# How an antibody meets the strands and loops of FlbD

A lysine stands out on one strand of FlbD, a flagellar protein from Micrococcales. In the starting antibody Fv, aspartates meet its charged tip while aromatic rings lie against its side chain. All structures and effects on binding described here come from computational prediction, not laboratory measurement.

Target sequence: MIVVTRLNDRQFAINPDLIERIHVNPDTTLVMVDGAKYIVTESMTEVIDRIAYYRARVIALAHSGAAVDSGPQLGIVSDLDDSADRAEQAVPLRPRKI

Starting antibody: VH: EVQLVESGGGLIQPGGSLRLSCAASGLTLSSYSVSWVRQAPGKGLEWVSVIGYRGDTEYADSVKGRFTISRDNSKNTLYLQMNSLRAEDTAVYYCARGDGDDVSWGQGTLVTVSS VL: DIQMTQSPSSLSASVGDRVTITCQASQDIDDFLNWYQQKPGKAPKLLIYDATKLQTGVPSRFSGSGSGTDFTFTISSLQPEDIATYYCQQWYSSPHTFGQGTRLEIK

In silico complex, binder last:
């Protein structure tokens, strides 16, 4: 989900996977796969950046979640400095910058 | 209740200037795309200009270079500065907020350009 | 600029008739099209937005169809209060051009 703002200054969360295209005239219109339109205050670039950040975060959480037991491990891998530490065991990956 | 009230229309000679105002109540104009639309007597509607949420402006070719759209957020008011007026600019001028299903129009103000 | 060609320019029909007005765009505008009703001395009133969607408070006898370049506005059963001029408007790109209008009269 990403947060965007309608042209009445009301914020809402939208599923970016359902955005078919972004149209500008001169305000930004999100055209949804079901045909709904939302005119938002953000620029097209801002919406694209929020989508990119959302996807980057989802990928980061998936790597963190895949590396641990089924318990909730919330966002703790933001510090990839311990690429070796989490090796508690298990596994050989180590995508780290250290 | 949303209200858009235009003012500043009147009789002017060719080559003259006028500034139209559109005062808003019940909404914050800076939160919307806002337009000027005109209608010559007995004629159809003609889009004139728009100012978007982020301040982008666009103009019809017939007025580009002569008309300037602006807004004053502290007064919640849209303006149209009209310079080098011509007889063909004679029309009722409406301000309109239009975005999808959320459309509001003012009552219009008459501009007559005549010698 | 996107030109909007509206047909017919004027139309005369009887109460209860089905009325059809068409609007053709000079390029693909998806469904970025509105239909307005204007009565003499008044500002335009939005009836149909996004080509097919009925505005709140508008009677269900009004409808719109089409996408791309060819659009149709229909009054299923004409009423006396429907005497007006009708306009289509595209908002796909600036300038947000209107059709020339269709003057509707009752016989």
């Amino acid at each position: 989900m990403i947060v965007v703002t309608r042209l009445n200054d009301r914020q809402f969360a939208i599923n970016p996977d359902l955005i078919e295209r972004i149209h500008v005239n001169p305000d930004t219109t999100l055209v949804m796969v079901d045909g709904a339109k939302y005119i938002v205050t953000e620029s097209m670039t801002e919406v694209i950046d929020r989508i990119a950040y959302y996807r980057a975060r989802v990928i980061a959480l998936a790597h963190s979640g895949a590396a641990v037991d089924s318990g909730p491990q919330l966002g703790i891998v933001s510090d990839l400095d311990d690429s070796a530490d989490r090796a508690e065991q298990a596994v050989p990956l180590r995508p780290r910058k250290i | 209740e949303v209200q858009l009230v235009e003012s500043g229309g009147g009789l002017i000679q060719p080559g003259g200037s006028l500034r139209l105002s559109c005062a808003a109540s019940g909404l914050t104009l800076s939160s919307y795309s806002v337009s000027w639309v005109r209608q010559a007597p007995g004629k159809g509607l003609e889009w004139v200009s728009v100012i978007g949420y982020r301040g982008d402006t666009e103009y019809a070719d017939s007025v580009k270079g002569r008309f300037t759209i602006s807004r004053d957020n502290s007064k919640n008011t849209l303006y149209l500065q009209m310079n080098s007026l011509r007889a063909e600019d004679t029309a009722v001028y409406y301000c309109a907020r239009g975005d999808g299903d959320d459309v509001s129009w003012g009552q219009g103000t008459l501009v007559t350009v005549s010698s | 600029d996107i030109q909007m060609t509206q047909s017919p320019s004027s139309l005369s029909a009887s109460v209860g008739d089905r009325v059809t007005i068409t609007c053709q765009a000079s390029q693909d505008i998806d469904d970025f099209l509105n239909w307005y009703q204007q009565k003499p001395g008044k500002a335009p009133k939005l009836l149909i937005y996004d080509a097919t969607k009925l505005q709140t408070g508008v009677p269900s006898r009004f409808s719109g169809s089409g996408s791309g370049t060819d659009f149709t506005f229909t009054i299923s059963s004409l009423q006396p209060e429907d005497i007006a001029t009708y306009y289509c408007q595209q908002w796909y790109s600036s300038p947000h051009t209107f059709g020339q209008g269709t003057r509707l009269e009752i016989k």

Antibody residues carry H: for the heavy chain or L: for the light chain, and target residues have no prefix. Numbering runs sequentially along each chain and follows no antibody scheme.

The lysine is K37. The light chain covers it and the neighbouring strands, while the heavy chain reaches L7 to D9 and T41 to S43. Both meet the loop from N25 to D27. Each design is compared with its parent, the best design so far. Replacements come in pairs, so the part played by either one can only be inferred.

## The light-chain aromatics and their neighbours

V to A at position H:50 and Y to D at position L:92, when placed in the starting antibody, shift predicted binding unfavorably. In the parent, H:V50 rests against P26, while L:Y92 lies on H23 and hydrogen-bonds through its backbone to H23 and N25. Both replacements remove nonpolar surface, a plausible cost, but the design has no reliable pose to confirm it.

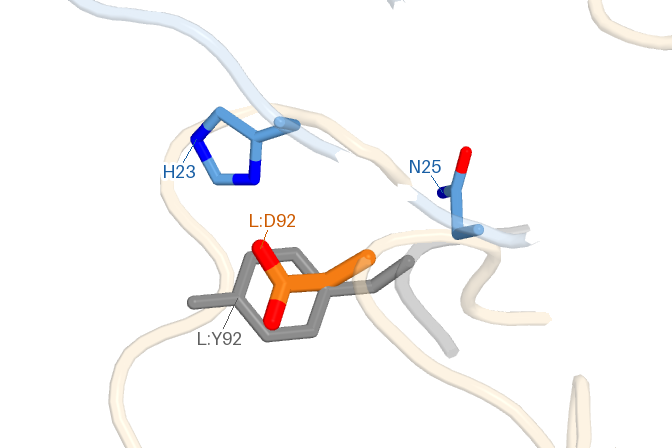
Y to D at position L:92 beside H23 and N25, with the old side chain gray, the new one orange and target residues blue. Throughout, dashed lines are the polar contacts of just the one model drawn; the text follows the consensus of the predictions, so the two can differ.

Carrying G to E at position H:52 and W to Y at position L:91, the antibody is predicted to bind more weakly than the parent. H:G52 grazes P26 and D27, and L:W91 covers K37 and I39. The new pose is uncertain, but glutamate may crowd the loop or repel D27, and tyrosine offers a smaller ring.

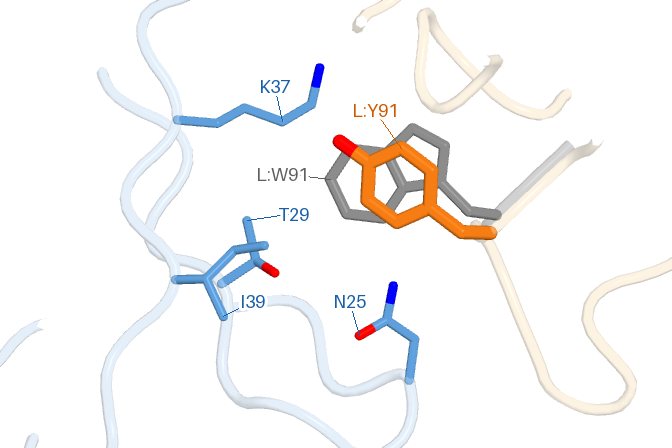
W to Y at position L:91, with N25, T29, K37 and I39.

Per the model, D to N at position H:56 with Y to N at position L:92 probably impairs recognition. H:N56 gains a hydrogen bond to the backbone of P26, which the aspartate only brushes. L:N92, however, keeps little of the tyrosine's hold on H23 and N25. That loss seems to outweigh the new bond.

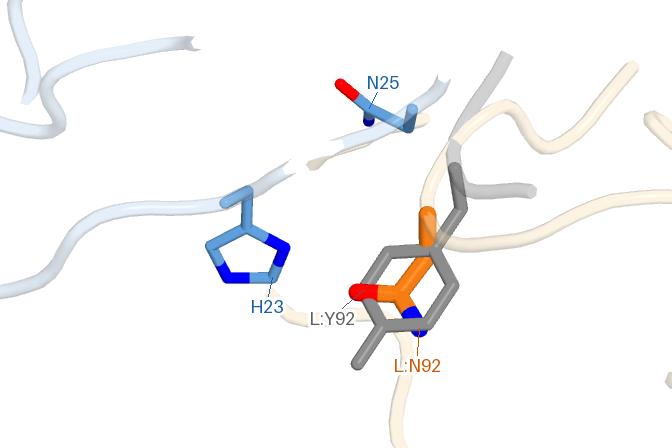
Y to N at position L:92, with H23 and N25.

D to S at position L:31 and F to R at position L:32 shift predicted binding sharply for the worse. In the parent, L:D31 forms a salt bridge with K37, and L:F32 sits among H23, T29, V31 and K37. No dependable pose emerges. Removing a negative charge and adding a positive one probably makes these surroundings inhospitable to the lysine.

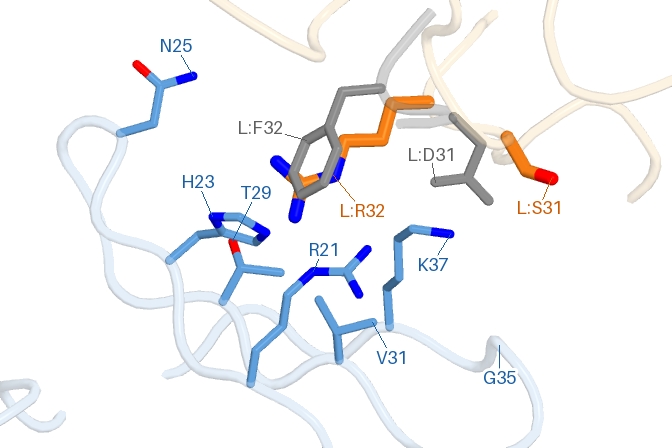
D to S at position L:31 and F to R at position L:32, with R21, H23, T29, V31 and K37.

With F to S at position L:32 and S to T at position L:93, the antibody is expected to be a weaker binder. Its placement is unresolved. Serine is probably too small to cover the patch under L:F32, and L:S93, which only skims N25, seems a poor place to make up the difference.

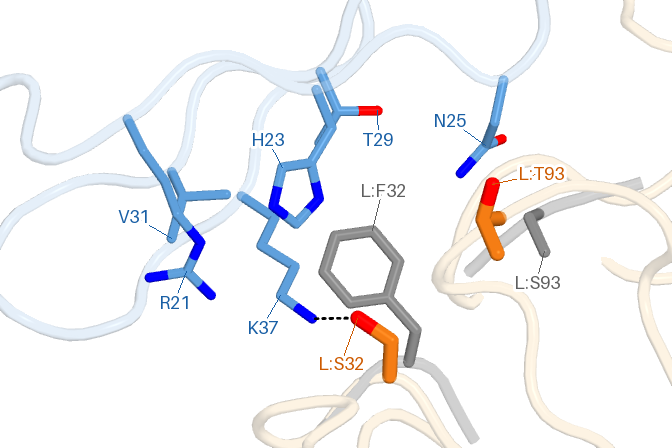
F to S at position L:32 and S to T at position L:93, with H23, N25, T29, V31 and K37.

In the model, R to P at position H:54 with Y to F at position L:92 probably impairs recognition. H:R54 hydrogen-bonds to the backbone of T41 and E42 and leans on S43. Proline cannot donate such bonds and restricts the loop, while phenylalanine keeps the ring of L:Y92 without its hydroxyl. The proline is the more drastic change, but no trustworthy pose is available. The starting antibody remains the parent.

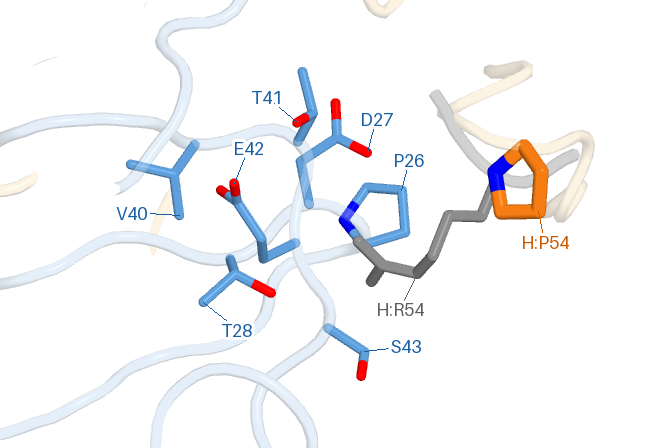
R to P at position H:54, laid onto the parent's pose, with T41, E42 and S43.

## The heavy chain around N8 and P26

Y to N at position H:32 and V to I at position H:50, when placed in the parent, shift predicted binding favorably. Where H:Y32 simply rests on N8, H:N32 hydrogen-bonds to it, as amides readily do with one another. H:I50 keeps the contact with P26 and offers its ring a larger nonpolar partner. Elsewhere, H:D99 gains a salt bridge with R6, and L:W91 reaches T29. This design becomes the parent.

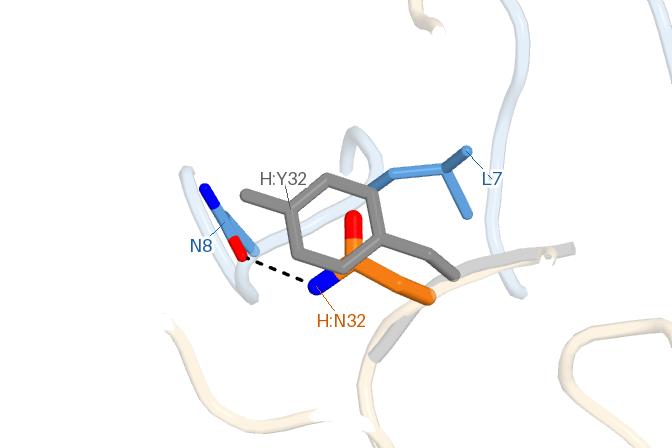
Y to N at position H:32, with L7 and N8.

Carrying G to R at position H:52 and D to W at position L:31, the antibody is predicted to be a far weaker binder. It cannot be placed with confidence. Tryptophan lacks the charge that pairs L:D31 with K37, and arginine may not fit where glycine lies beside P26 and D27.

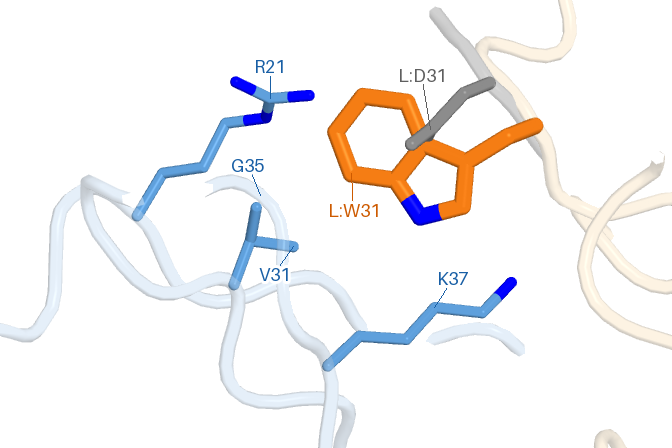
D to W at position L:31, with R21, V31, G35 and K37.

Per the model, I to A at position H:50 with Y to F at position H:53 probably impairs recognition severely. H:A50 no longer reaches P26. H:F53 keeps the backbone hydrogen bond to D27 and the contact with T41 but loses L7, while H:D99 gains a contact with I39. Both designs with alanine at H:50 fare badly, suggesting that P26 needs a larger partner.

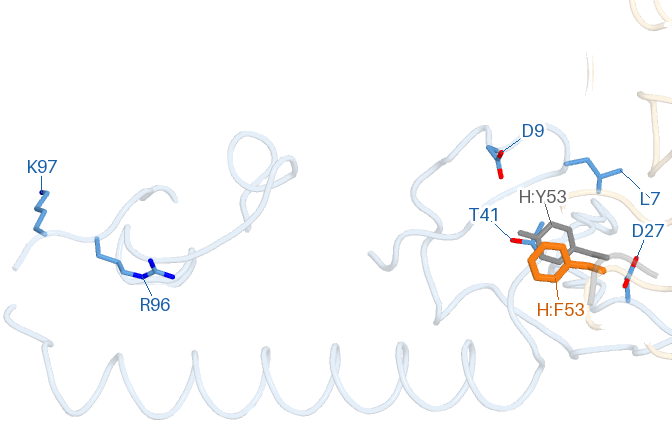
Y to F at position H:53, with L7, D9, D27 and T41.

## The surface between L7, D27 and I39

L to N at position H:27 and Y to D at position H:53 leave predicted binding about where it was. H:N27 gives up a marginal contact with N8, and H:D53 meets L7, T41 and D27 much as tyrosine does, so a ring seems dispensable there. As the pose shifts, H:R54 bonds to T28 and H:D101 takes over R6, but H:D99 leaves L7 and H:N32 loses its bond to N8. The parent is kept.

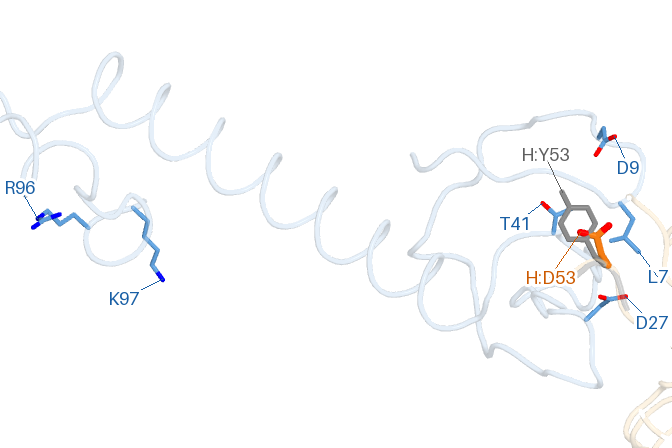
Y to D at position H:53, with L7, D9, D27 and T41.

With D to Y at position H:99 and D to I at position H:102, the antibody is expected to bind much like the parent. H:Y99 trades the R6 salt bridge and the L7 contact for hydrogen bonds to D27 and packing against D27 and I39. H:I102 loses a faint contact with N8, and L:Y92 loses its backbone bond to N25. Gains and losses apparently cancel, and neither replacement is retained.

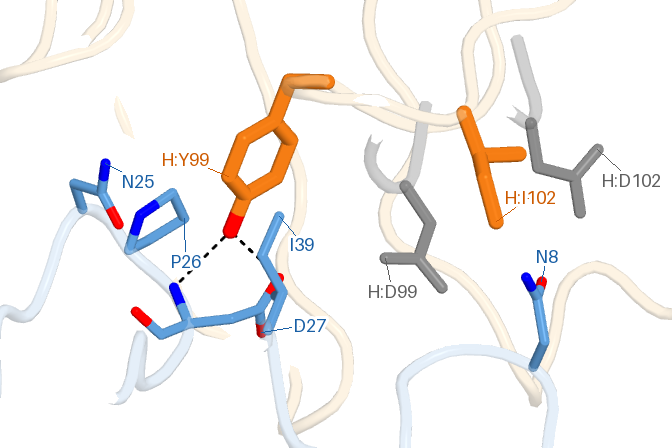
D to Y at position H:99 and D to I at position H:102, with the parent laid onto the new pose near N8, D27 and I39.

The model suggests that S to W at position H:33 with S to R at position L:94 greatly impairs recognition. H:W33 spreads over N25, D27 and I39 but loses the serine's hydrogen bond to D27. L:R94 settles against P26, and L:D50 against K37. The added packing apparently fails to repay the polar losses, which include the bonds from H:N32 to N8 and from H:D99 to R6.

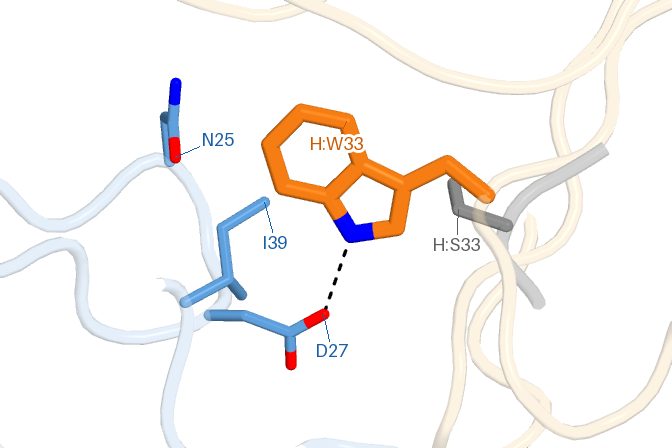
S to W at position H:33, with the parent laid onto the new pose near N25, D27 and I39.

S to K at position H:31 and Y to V at position H:53, once in the parent, move predicted binding in a favorable direction. H:K31 keeps the backbone bond with N8, lies along N8 and D9, and turns a hydrogen bond to D9 into a salt bridge. The compact H:V53 preserves the tyrosine's contacts and also packs against D27. Its neighbour H:R54 adds a bond to T28 and a contact with E42. Charge pairing and closer fit may both contribute, and this design becomes the parent.

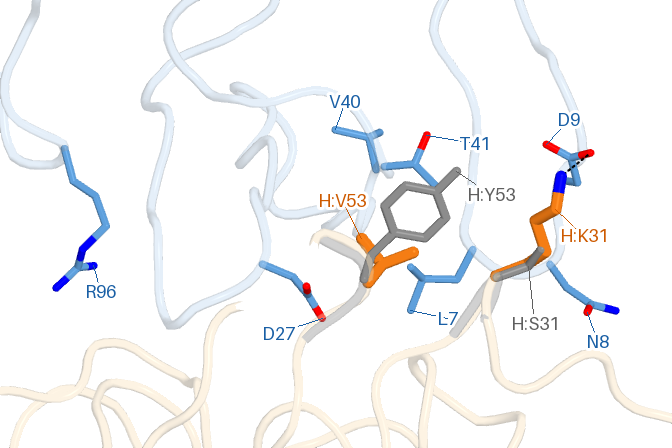
S to K at position H:31 and Y to V at position H:53, with L7, N8, D9, D27 and T41.

Carrying S to Y at position H:33 and Y to Q at position L:92, the antibody is computed to bind far more weakly. H:Y33 exchanges the hydrogen bond to D27 for packing against L7, D27 and I39. It may displace its neighbours, since H:V53 loses L7 and H:R54 loses its newly gained contacts. L:Q92 still touches H23, but without a ring, and its backbone bond moves from H23 to N25.

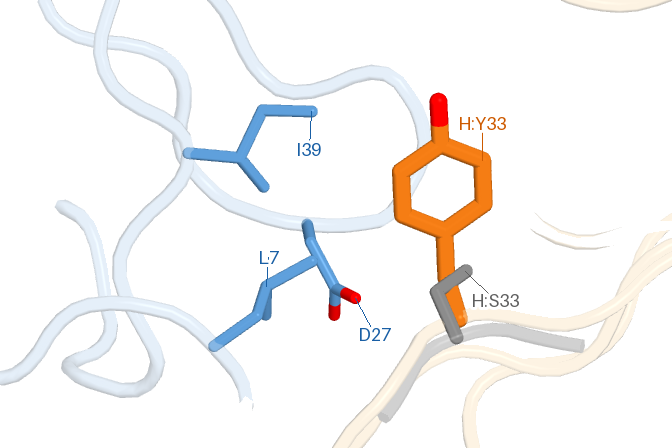
S to Y at position H:33, with L7, D27 and I39.

Per the model, V to Y at position H:53 with H to M at position L:96 probably impairs recognition. The restored tyrosine hydrogen-bonds to D9 but lacks valine's packing against D27, and H:R54 loses its T28 bond and E42 packing. L:M96 touches N25 yet cannot replace histidine's hydrogen bond to that residue's backbone. Either replacement could be responsible.

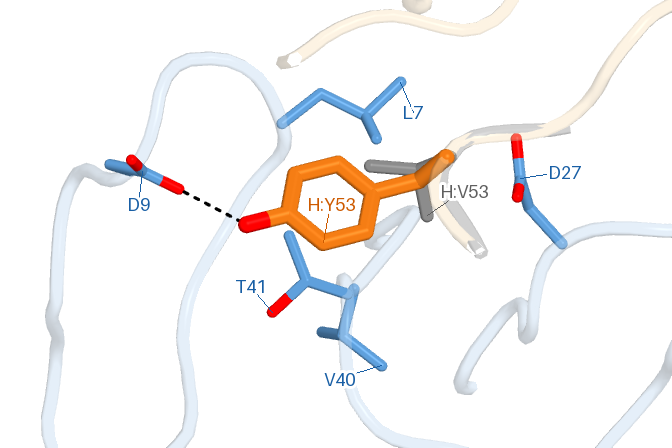
V to Y at position H:53, with L7, D9, D27, V40 and T41.

## The strand face around K37 and I39

V to Y at position H:53 and F to W at position L:32 shift predicted binding unfavorably. L:W32 covers the same residues as phenylalanine, and L:D50 gains packing against K37. H:Y53 again lacks the D27 packing, and H:R54 again stops leaning on E42. This repetition points toward the tyrosine, though it does not clear the tryptophan.

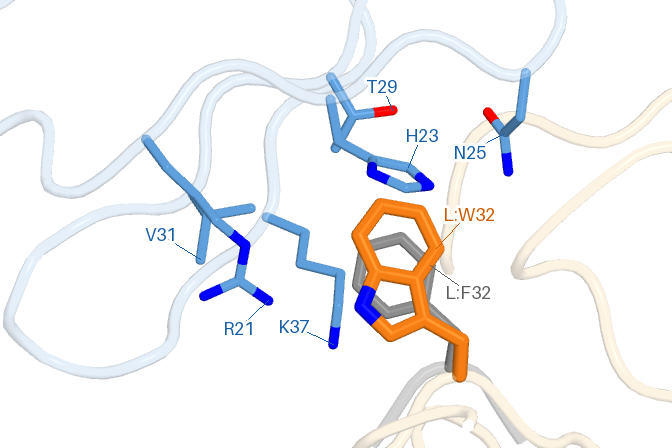
F to W at position L:32, with H23, T29, V31 and K37.

Carrying G to L at position H:100 and P to R at position L:95, the antibody is predicted to be a stronger binder than the parent. Where glycine makes no lasting contact, H:L100 lies against K37 and I39, whose aliphatic carbons suit leucine. Neither residue at L:95 steadily touches the target, but the replacement may reshape its loop, as L:W91 now packs against N25 and L:S94 against N25 and P26. Contacts from H:V53 to L7, H:R54 to T28 and L:F32 to V31 lapse. Both replacements are carried forward.

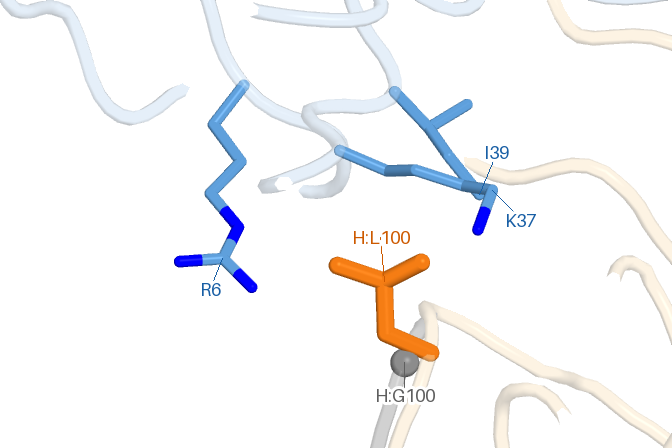
G to L at position H:100, with R6, K37 and I39.

In the model, K to R at position H:31 with S to F at position H:33 probably leaves recognition intact. H:R31 keeps the backbone bond with N8 but loses the D9 salt bridge. H:F33 packs against L7, D27 and I39, perhaps in compensation. In this parent H:S33 only brushes D27, so a ring has no hydrogen bond to displace, which may explain why it is tolerated here. The parent is kept.

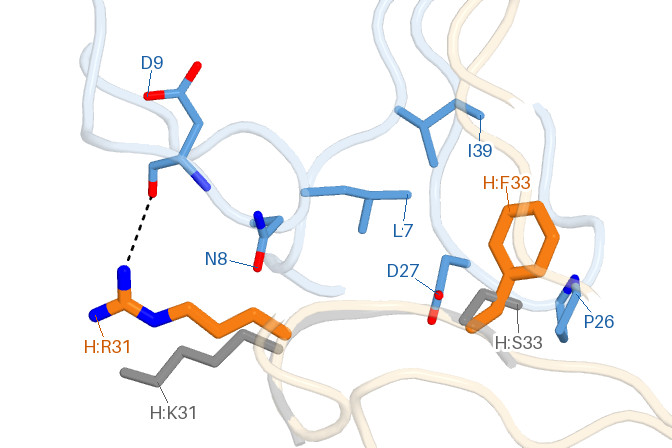
K to R at position H:31 and S to F at position H:33, with L7, N8, D9, D27 and I39.

## The interface as a whole

The best design overall carries H:K31, H:N32, H:I50, H:V53, H:L100 and L:R95. It is predicted to bind far better than the starting antibody, and its interface is modelled with confidence.

Final antibody: VH: EVQLVESGGGLIQPGGSLRLSCAASGLTLSKNSVSWVRQAPGKGLEWVSIIGVRGDTEYADSVKGRFTISRDNSKNTLYLQMNSLRAEDTAVYYCARGDLDDVSWGQGTLVTVSS VL: DIQMTQSPSSLSASVGDRVTITCQASQDIDDFLNWYQQKPGKAPKLLIYDATKLQTGVPSRFSGSGSGTDFTFTISSLQPEDIATYYCQQWYSSRHTFGQGTRLEIK

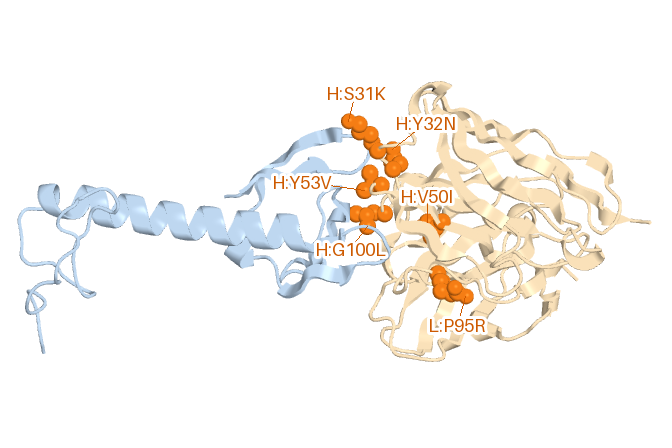
The final complex, with the target pale blue, the antibody pale orange and side chains that differ from the start as orange spheres.

The predictions favor a binder that meets both the charge and the nonpolar stem of K37. Aspartates at L:31 and L:50 pair with its amine, while L:F32, L:W91 and H:L100 cover its side chain and the surrounding strands. L:D30 pairs with R21, L:Y92 covers H23, and L:H96 bonds to the backbone of N25.

On the heavy chain, they favor lysine at H:31 for D9, a small amide at H:32 for N8, and arginine at H:54 for the backbone of T41 and E42. Branched aliphatic side chains at H:50 and H:53 suit P26 and D27. H:99 appears more adaptable, accepting either aspartate toward R6 or tyrosine toward D27.

As far as paired replacements can show, the changes to avoid are alanine at H:50, long charged side chains at H:52, loss of the acid at L:31, and replacement of the aromatics at L:32, L:91 and L:92. A ring at H:33 is at best neutral in these designs, and added bulk looks most useful where it reaches nonpolar surface without displacing a hydrogen bond at that position.